Client: The target is a bacterial RNA-binding S4 domain-containing protein, with this sequence: MQFKLDGEEFITLQSLLKVAGLSDTGGGAKVAITGGEVKVDGEVELRRGKKIRAGQKVSFAGEEIEVLA

The starting antibody Fv is: VH: EVQLVESGAEVKKPGSSVKVSCKASGGSFRFSVFSWVRQAPGQGLEWMGGIAPLLDEINYAQKFQGRVTITADRSTSTVYMELSGLRSEDTAVYYCARSSLNIEDQNRALWGRGTLVTVSS VL: QSVLTQPPSASGTPGQRVTISCSGSSSIMGRYDVYWYQQLPGTAPKLLIYRADKRPSGVPDRFSGSKSGTSASLAISGLRSEDEADYYCATADFLLAIQVFGGGTKLTVL

Structure prediction before any mutation:
């Protein structure tokens, strides 16, 4: 799946999971990230506020989000 | 510069409705989250509801469910709160507050000056 | 009843350190972020602390926040007369556009 930044510089990791429909709540996204279940560009990311920019990929629960400009 | 400008004070009769506006300038409206919070004279803050336009999230406090409607107009960067069936206990200052979906931007959260709504017979 | 419990009042003298508590259920405090707001008399609330312990630019470093278990705390060191205000804790999930406010604490500076 894809998310377009549409003129924004970045989206934070917690927000990306919610907007992509991979978490139903911000609190659920927080727990998933801090629990080590989320990868950014193939590496586990523990920071809820990690800035995700165009060209990056985020994976969680068998799904992948490609972030576009 | 980031600003929230709310509509002016209103005097309403019981049983009527009020619609308060909150115009946002500066920052990303797309990633904004808005809350409507009221404060009756001498009382604490009472959350009424919120809207996150990008996510199509609109939620209301149970107390106001059925009486409050919150909408957003991206073209004018304005959020509205309409409260119907007004009673004297709805006399309060109505605040809009703005935060962000991007948790690193929450340090810039802002409140409007408040709109006084007086309900009198 | 408020879902978040704060003492209704607190007091201190200039130069002292005061703390204001905020407690809630484990389900709320474990999943949602905690925020503190200051409301000076006759003014709108202002963000003081976000995500439990982070201070916005422009907020003096004598204001600090912490969270442990089901409780959060706002600490004000070097108390000044201009700190006399109402202080609210809140929890929020801004990705759902929801908040819950505590009942507020009136701080008096003696």
């Amino acid at each position: 799946m894809q998310f377009k930044l549409d003129g924004e510089e970045f989206i934070t990791l917690q927000s990306l999971l919610k907007v992509a429909g991979l978490s139903d709540t911000g609190g659920g996204a927080k727990v998933a990230i801090t629990g080590g279940e989320v990868k950014v560009d193939g590496e586990v990311e523990l920071r809820r506020g990690k800035k995700i920019r165009a060209g990056q990929k985020v994976s969680f629960a068998g799904e992948e989000i490609e972030v576009l400009a | 510069e980031v600003q929230l400008v709310e509509s002016g004070a209103e005097v309403k009769k019981p049983g009527s409705s009020v619609k308060v506006s909150c115009k946002a300038s500066g920052g990303s409206f797309r990633f904004s989250v808005f809350s409507w919070v009221r404060q009756a004279p001498g009382q604490g803050l009472e959350w009424m509801g919120g809207i996150a336009p990008l996510l199509d999230e609109i939620n209301y406090a149970q107390k106001f469910q059925g009486r409050v409607t919150i909408t957003a107009d991206r073209s004018t960067s304005t959020v509205y709160m309409e409260l119907s069936g007004l009673r004297s206990e709805d006399t309060a200052v109505y605040y809009c507050a703005r935060s962000s979906l991007n948790i690193e931007d929450q340090n810039r959260a802002l409140w409007g000056r408040g709109t006084l709504v007086t309900v009198s017979s | 009843q408020s879902v978040l419990t704060q003492p209704p009042s607190a007091s201190g003298t200039p130069g002292q350190r005061v703390t204001i508590s905020c407690s809630g259920s484990s389900s709320i405090m474990g999943r949602y972020d905690v925020y503190w707001y200051q409301q000076l008399p006759g003014t709108a609330p202002k963000l003081l602390i976000y995500r439990a312990d982070k201070r916005p630019s422009g907020v003096p470093d004598r204001f600090s926040g912490s969270k442990s278990g089901t409780s959060a705390s706002l600490a004000i060191s070097g108390l000044r007369s201009e700190d006399e205000a109402d202080y609210y804790c809140a929890t929020a999930d801004f990705l759902l556009a929801i908040q819950v406010f505590g009942g507020g604490t009136k701080l008096t500076v003696l």

Consultant: All structures and binding outcomes here are computed, not measured.

Client: Numbering each chain sequentially, with H: for heavy, L: for light and no prefix for the target, what does H:Leu101Gln/H:Glu104Leu/L:Asp93Tyr do?

Consultant: Predicted binding is far weaker, with no reliable pose. Originally, the H:Leu101 backbone hydrogen-bonds to Ser15, H:Glu104 lies against Thr12, Gly49 and Lys51, and L:Asp93 hydrogen-bonds to the Gly26 and Gly27 backbone. Tyrosine may crowd that glycine stretch, but the replacements cannot be judged separately.

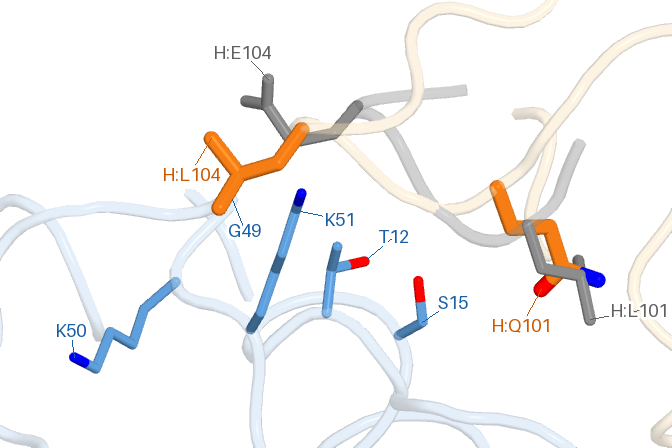
H:Glu104Leu and H:Leu101Gln overlaid on the earlier pose near Thr12, Ser15 and Lys51, with old side chains gray, new ones orange and target residues blue. Only one of the repeated predictions is pictured each time, with dashes for its possible hydrogen bonds; the discussion ignores those that don't recur across predictions.

Client: What about H:Ser28Phe/H:Ile103Leu/L:Asp33Gly?

Consultant: Predicted affinity is lower, and the pose is uncertain. The design removes the H:Ser28 hydroxyl that bonds to Glu8 and the L:Asp33 charge that pairs with Lys30 and Arg48. It also reshapes H:Ile103, which rests against Arg48 and Gly49. Any of these could matter.

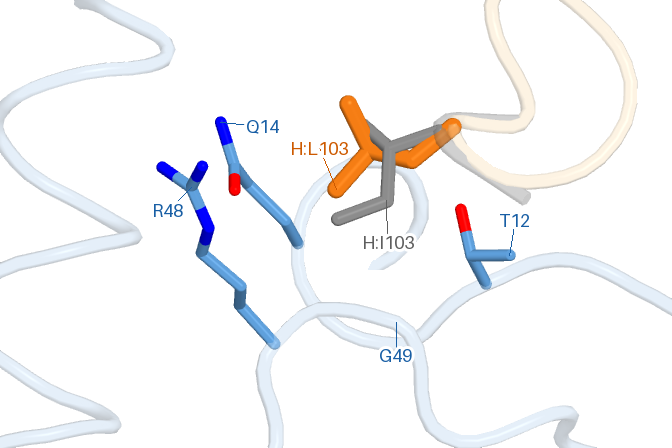
H:Ile103Leu near Thr12, Arg48 and Gly49.

Client: And H:Phe31Leu/L:Asp33Trp/L:Leu95Pro?

Consultant: The calculation strongly disfavors it and finds no dependable arrangement. In the baseline, H:Phe31 covers Phe3, Glu8 and Ile11, while L:Leu95 meets Gln14, Ser15, Lys18 and Gly26. Shrinking both, while trading the L:Asp33 salt bridges for a bulky ring, plausibly spoils the fit.

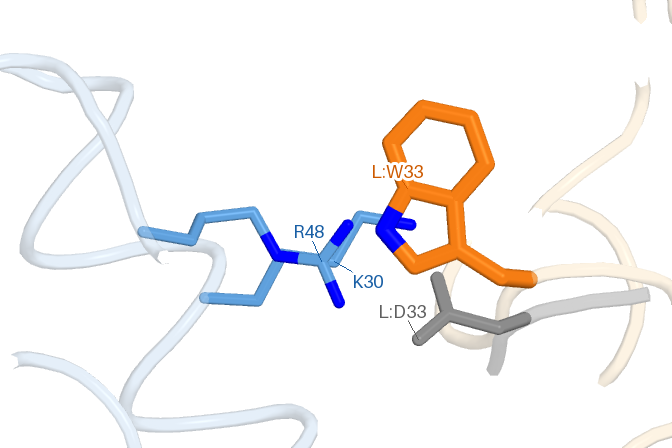
L:Asp33Trp overlaid on the earlier pose beside Lys30 and Arg48.

Client: How does H:Leu55Phe/H:Ile103Leu/L:Leu95Thr fare?

Consultant: It is expected to be a much weaker binder. H:Leu55 originally touches Val19, so the design alters nonpolar contacts in three separate loops. Without a trustworthy pose, the cause is unclear.

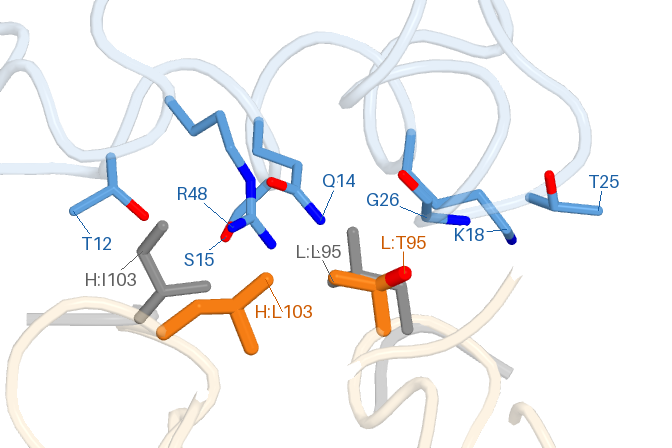
H:Ile103Leu and L:Leu95Thr overlaid on the earlier pose near Gln14, Lys18, Gly26 and Arg48.

Client: What does L:Leu95Ile do alone?

Consultant: It is predicted to be deleterious. Isoleucine keeps Gln14 and Lys18 but loses Ser15 and Gly26. Nearby, L:Asp93 loses its Gly26 packing and Gly27 hydrogen bond, and L:Leu96 leaves Thr25. Branching closer to the backbone may unsettle this CDR-L3 loop.

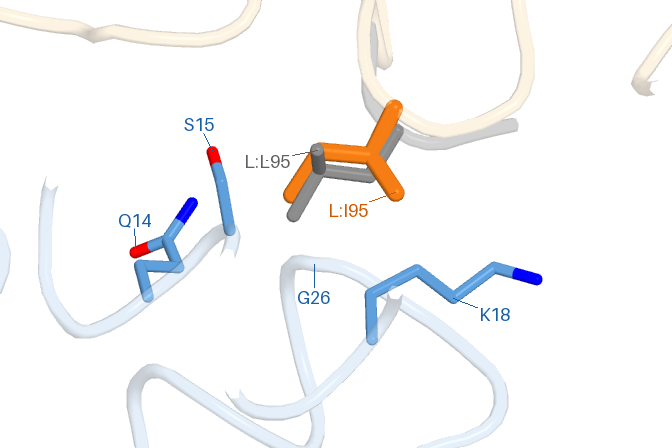
L:Leu95Ile beside Gln14, Ser15, Lys18 and Gly26.

Client: And H:Ile103Val?

Consultant: The prediction is neutral, so the baseline stays. Valine keeps the backbone hydrogen bond to Thr12 and nestles against that residue instead of Arg48 and Gly49, perhaps an even trade.

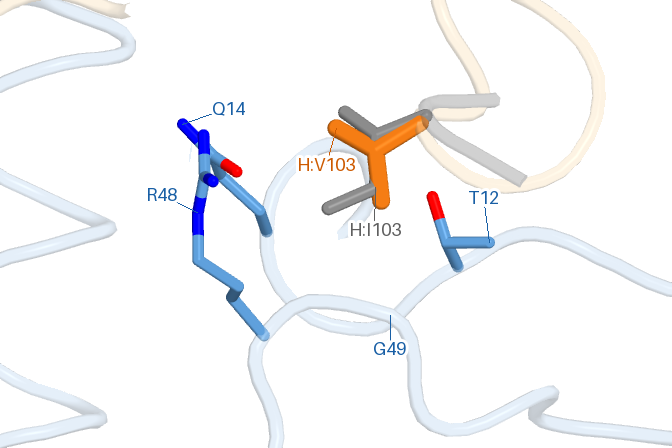
H:Ile103Val near Thr12, Arg48 and Gly49.

Client: What happens with H:Arg30Thr/H:Leu54Gln/H:Ile103Arg?

Consultant: Predicted affinity is far lower, and no convincing pose emerges. Threonine probably cannot reach the Lys4 and Leu5 backbone as H:Arg30 does, glutamine puts a polar group by Val19, and the new arginine may repel Arg48. Their shares are unknown.

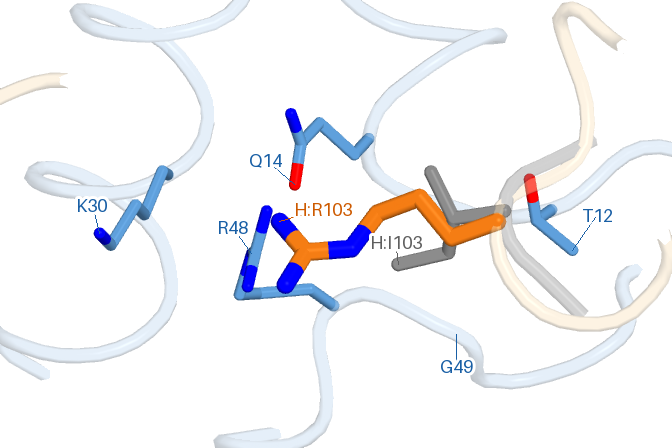
H:Ile103Arg overlaid on the earlier pose near Thr12, Lys30 and Arg48.

Client: How about L:Leu96Asn?

Consultant: Predicted binding is weaker. Asparagine gives up the Thr25 contact for hydrogen bonds to Lys18 and the Asp24 backbone, while L:Asp93 loses its Gly26 packing and Gly27 bond. The new bonds apparently do not repay those losses.

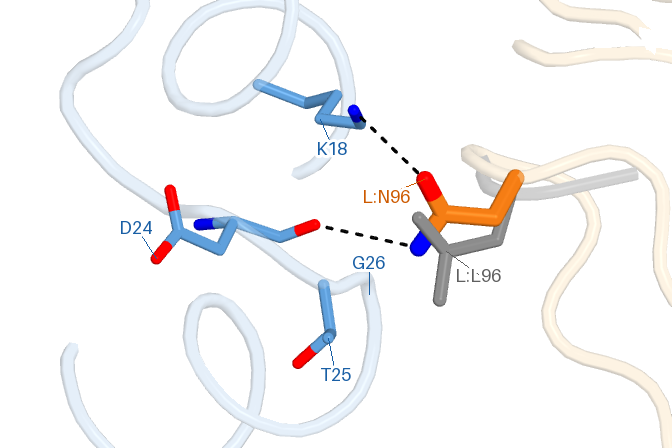
L:Leu96Asn near Lys18, Asp24 and Thr25.

Client: And L:Leu95Ile/L:Leu96Asp?

Consultant: The pair is favored by the calculation and becomes the baseline. L:Asp96 forms a salt bridge with Lys18, keeps Thr25 and hydrogen-bonds to the Gly26 backbone, which L:Asp93 releases. L:Ile95 now retains all of leucine's partners. Since isoleucine alone is disfavored, the aspartate probably makes the difference, offering Lys18 a charge that asparagine lacks, though it may depend on its neighbor.

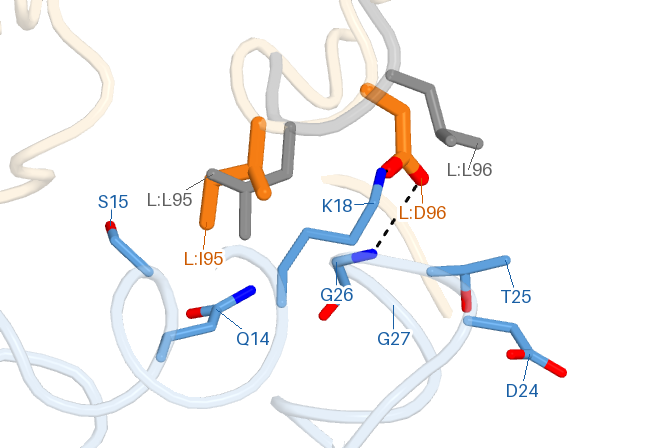
L:Leu95Ile and L:Leu96Asp near Gln14, Lys18, Thr25 and Gly26.

Client: What does H:Leu55Phe do on this baseline?

Consultant: Predicted affinity is lower. The CDR-H2 ring touches Lys18 and Val19, just as leucine does. L:Arg31 gains a hydrogen bond to Thr25, but H:Ile103 loses its packing against Thr12 and H:Glu104 its packing against Lys51. The extra bulk may shift the binder without finding a new partner.

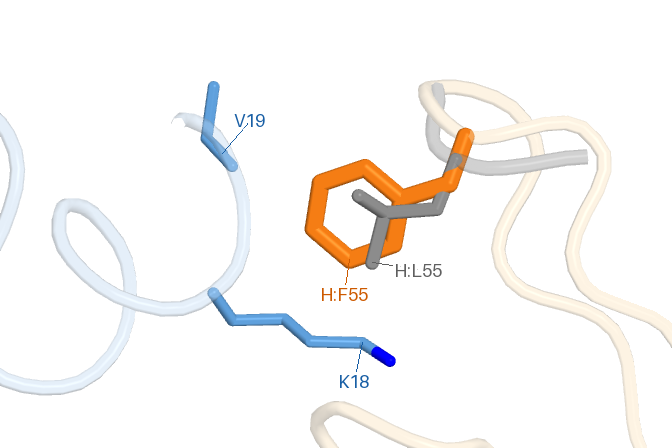
H:Leu55Phe beside Lys18 and Val19.

Client: What about H:Asn102Asp/L:Arg31Gly/L:Phe94Tyr?

Consultant: This is expected to be a stronger binder, and all three carry forward. The contacts do not explain it. H:Asp102 keeps Phe10 but loses asparagine's Ile11 contact and hydrogen bonds to Phe10 and Thr12. H:Leu101 and H:Ile103 lose backbone bonds, and H:Phe31 leaves Phe3. Position L:31 only grazes the target before and after, and L:94 makes no lasting contact. Adding negative charge and removing positive charge might suit this lysine-rich surface, but no replacement is isolated.

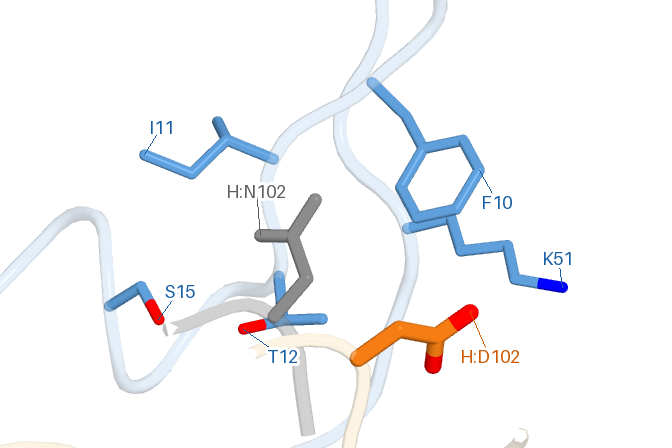
H:Asn102Asp near Phe10, Thr12 and Lys51.

Client: And L:Ile95His/L:Asp96Pro?

Consultant: Predicted binding is much weaker. Histidine touches Lys18 and Asp24 but abandons Gln14, Ser15 and Gly26, and proline has no stable partner. Lys18 loses its salt bridges to both L:Asp96 and H:Glu57, which probably outweighs small gains such as the restored bond from H:Leu101 to Ser15.

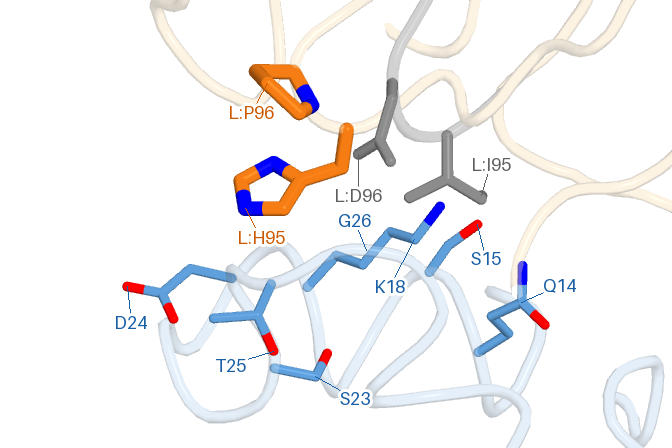
L:Ile95His and L:Asp96Pro near Gln14, Lys18, Asp24 and Gly26.

Client: How does L:Gly31Met/L:Asp96Phe fare?

Consultant: It is predicted to be strongly deleterious. Methionine reaches Gly27, and phenylalanine spreads across Lys18, Asp24, Thr25 and Gly26. However, the aspartate's salt bridge and hydrogen bond disappear, and L:Ile95 slips off Ser15. Nonpolar contact seems a poor substitute here, although methionine may share responsibility.

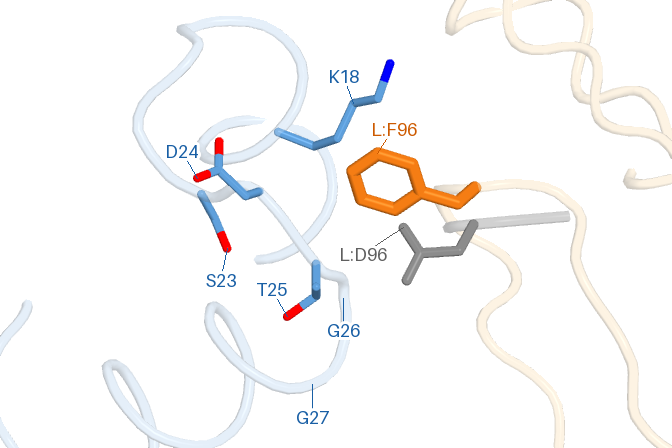
L:Asp96Phe near Lys18, Asp24, Thr25 and Gly26.

Client: What does H:Ser28Asp do?

Consultant: Predicted affinity is far lower. Serine in CDR-H1 hydrogen-bonds to Glu8, whereas aspartate holds no steady contact, and H:Phe31 loses Ile11. Repulsion from Glu8 is the likely reason, so negative charge does not suit the whole site.

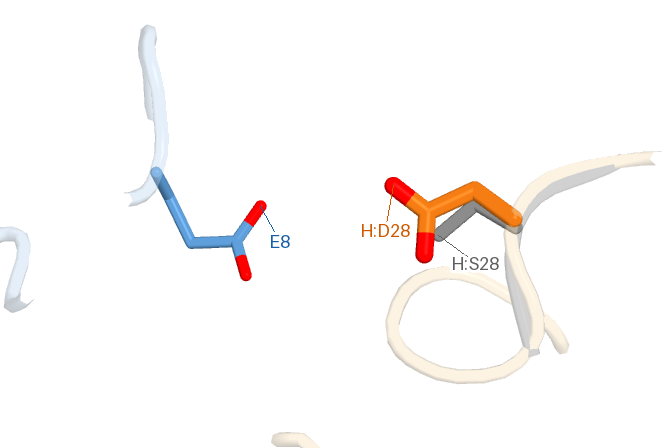
H:Ser28Asp near Glu8, with the old binder overlaid on the new pose.

Client: And H:Leu55Phe on the current baseline?

Consultant: Here it is predicted to be beneficial and is kept. The ring now reaches Ser15 as well as Lys18 and Val19, though L:Asp93 loses its Gly27 bond. The baseline has acquired H:Asn102Asp/L:Arg31Gly/L:Phe94Tyr since this replacement was disfavored, and those changes may let the ring settle differently.

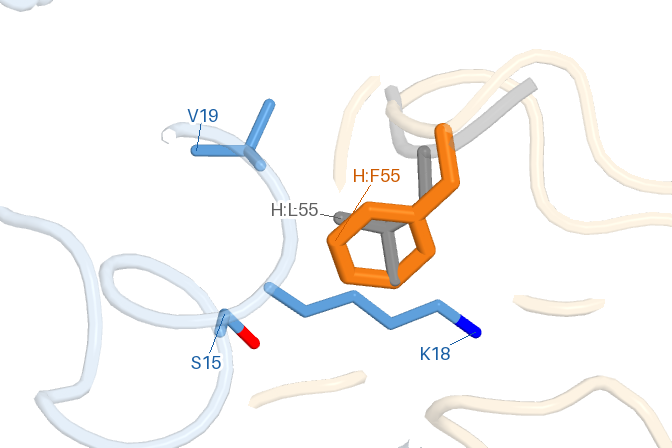
H:Leu55Phe beside Ser15, Lys18 and Val19.

Client: Which design is best overall?

Consultant: That one, carrying H:Leu55Phe/H:Asn102Asp/L:Arg31Gly/L:Phe94Tyr/L:Leu95Ile/L:Leu96Asp. Its predicted binding is far stronger than the starting design's, and its interface is modelled with confidence. The sequence is: VH: EVQLVESGAEVKKPGSSVKVSCKASGGSFRFSVFSWVRQAPGQGLEWMGGIAPLFDEINYAQKFQGRVTITADRSTSTVYMELSGLRSEDTAVYYCARSSLDIEDQNRALWGRGTLVTVSS VL: QSVLTQPPSASGTPGQRVTISCSGSSSIMGGYDVYWYQQLPGTAPKLLIYRADKRPSGVPDRFSGSKSGTSASLAISGLRSEDEADYYCATADYIDAIQVFGGGTKLTVL

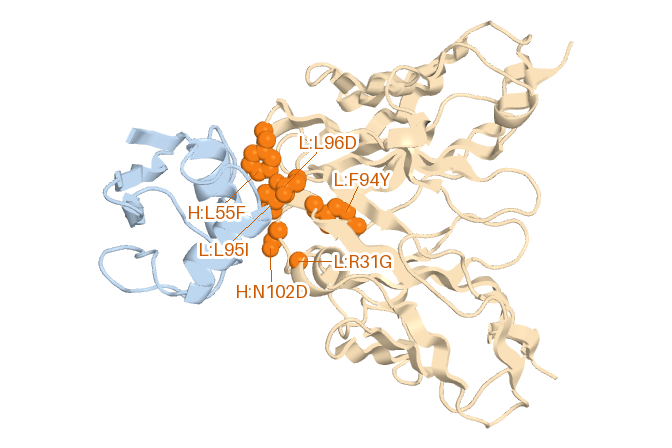
The final complex, with the target pale blue, the binder pale orange and side chains that differ from the start as orange spheres.

Client: What does this target want from a binder?

Consultant: The predictions favor acids facing its basic residues. In the final model, H:Glu57 and L:Asp96 pair with Lys18, H:Asp102 and H:Glu104 with Lys51, and L:Asp33 with Arg48. Near Glu8 they favor a neutral hydrogen-bond donor, H:Ser28, while H:Arg30 holds the Lys4 and Leu5 backbone.

Nonpolar side chains complete the fit: H:Phe31 against Ile11, and H:Leu54, H:Phe55 and L:Ile95 along the helix containing Gln14, Ser15, Lys18 and Val19. H:103 accepts isoleucine or valine, at least in the starting design.

The calculations argue against an acid beside Glu8, and against designs that drop the L:Asp33 or L:Asp96 charge, though those losses always accompany other replacements. Shape changes at H:55 and L:95 need judging in context, because the same side chain is favored in one design and disfavored in another.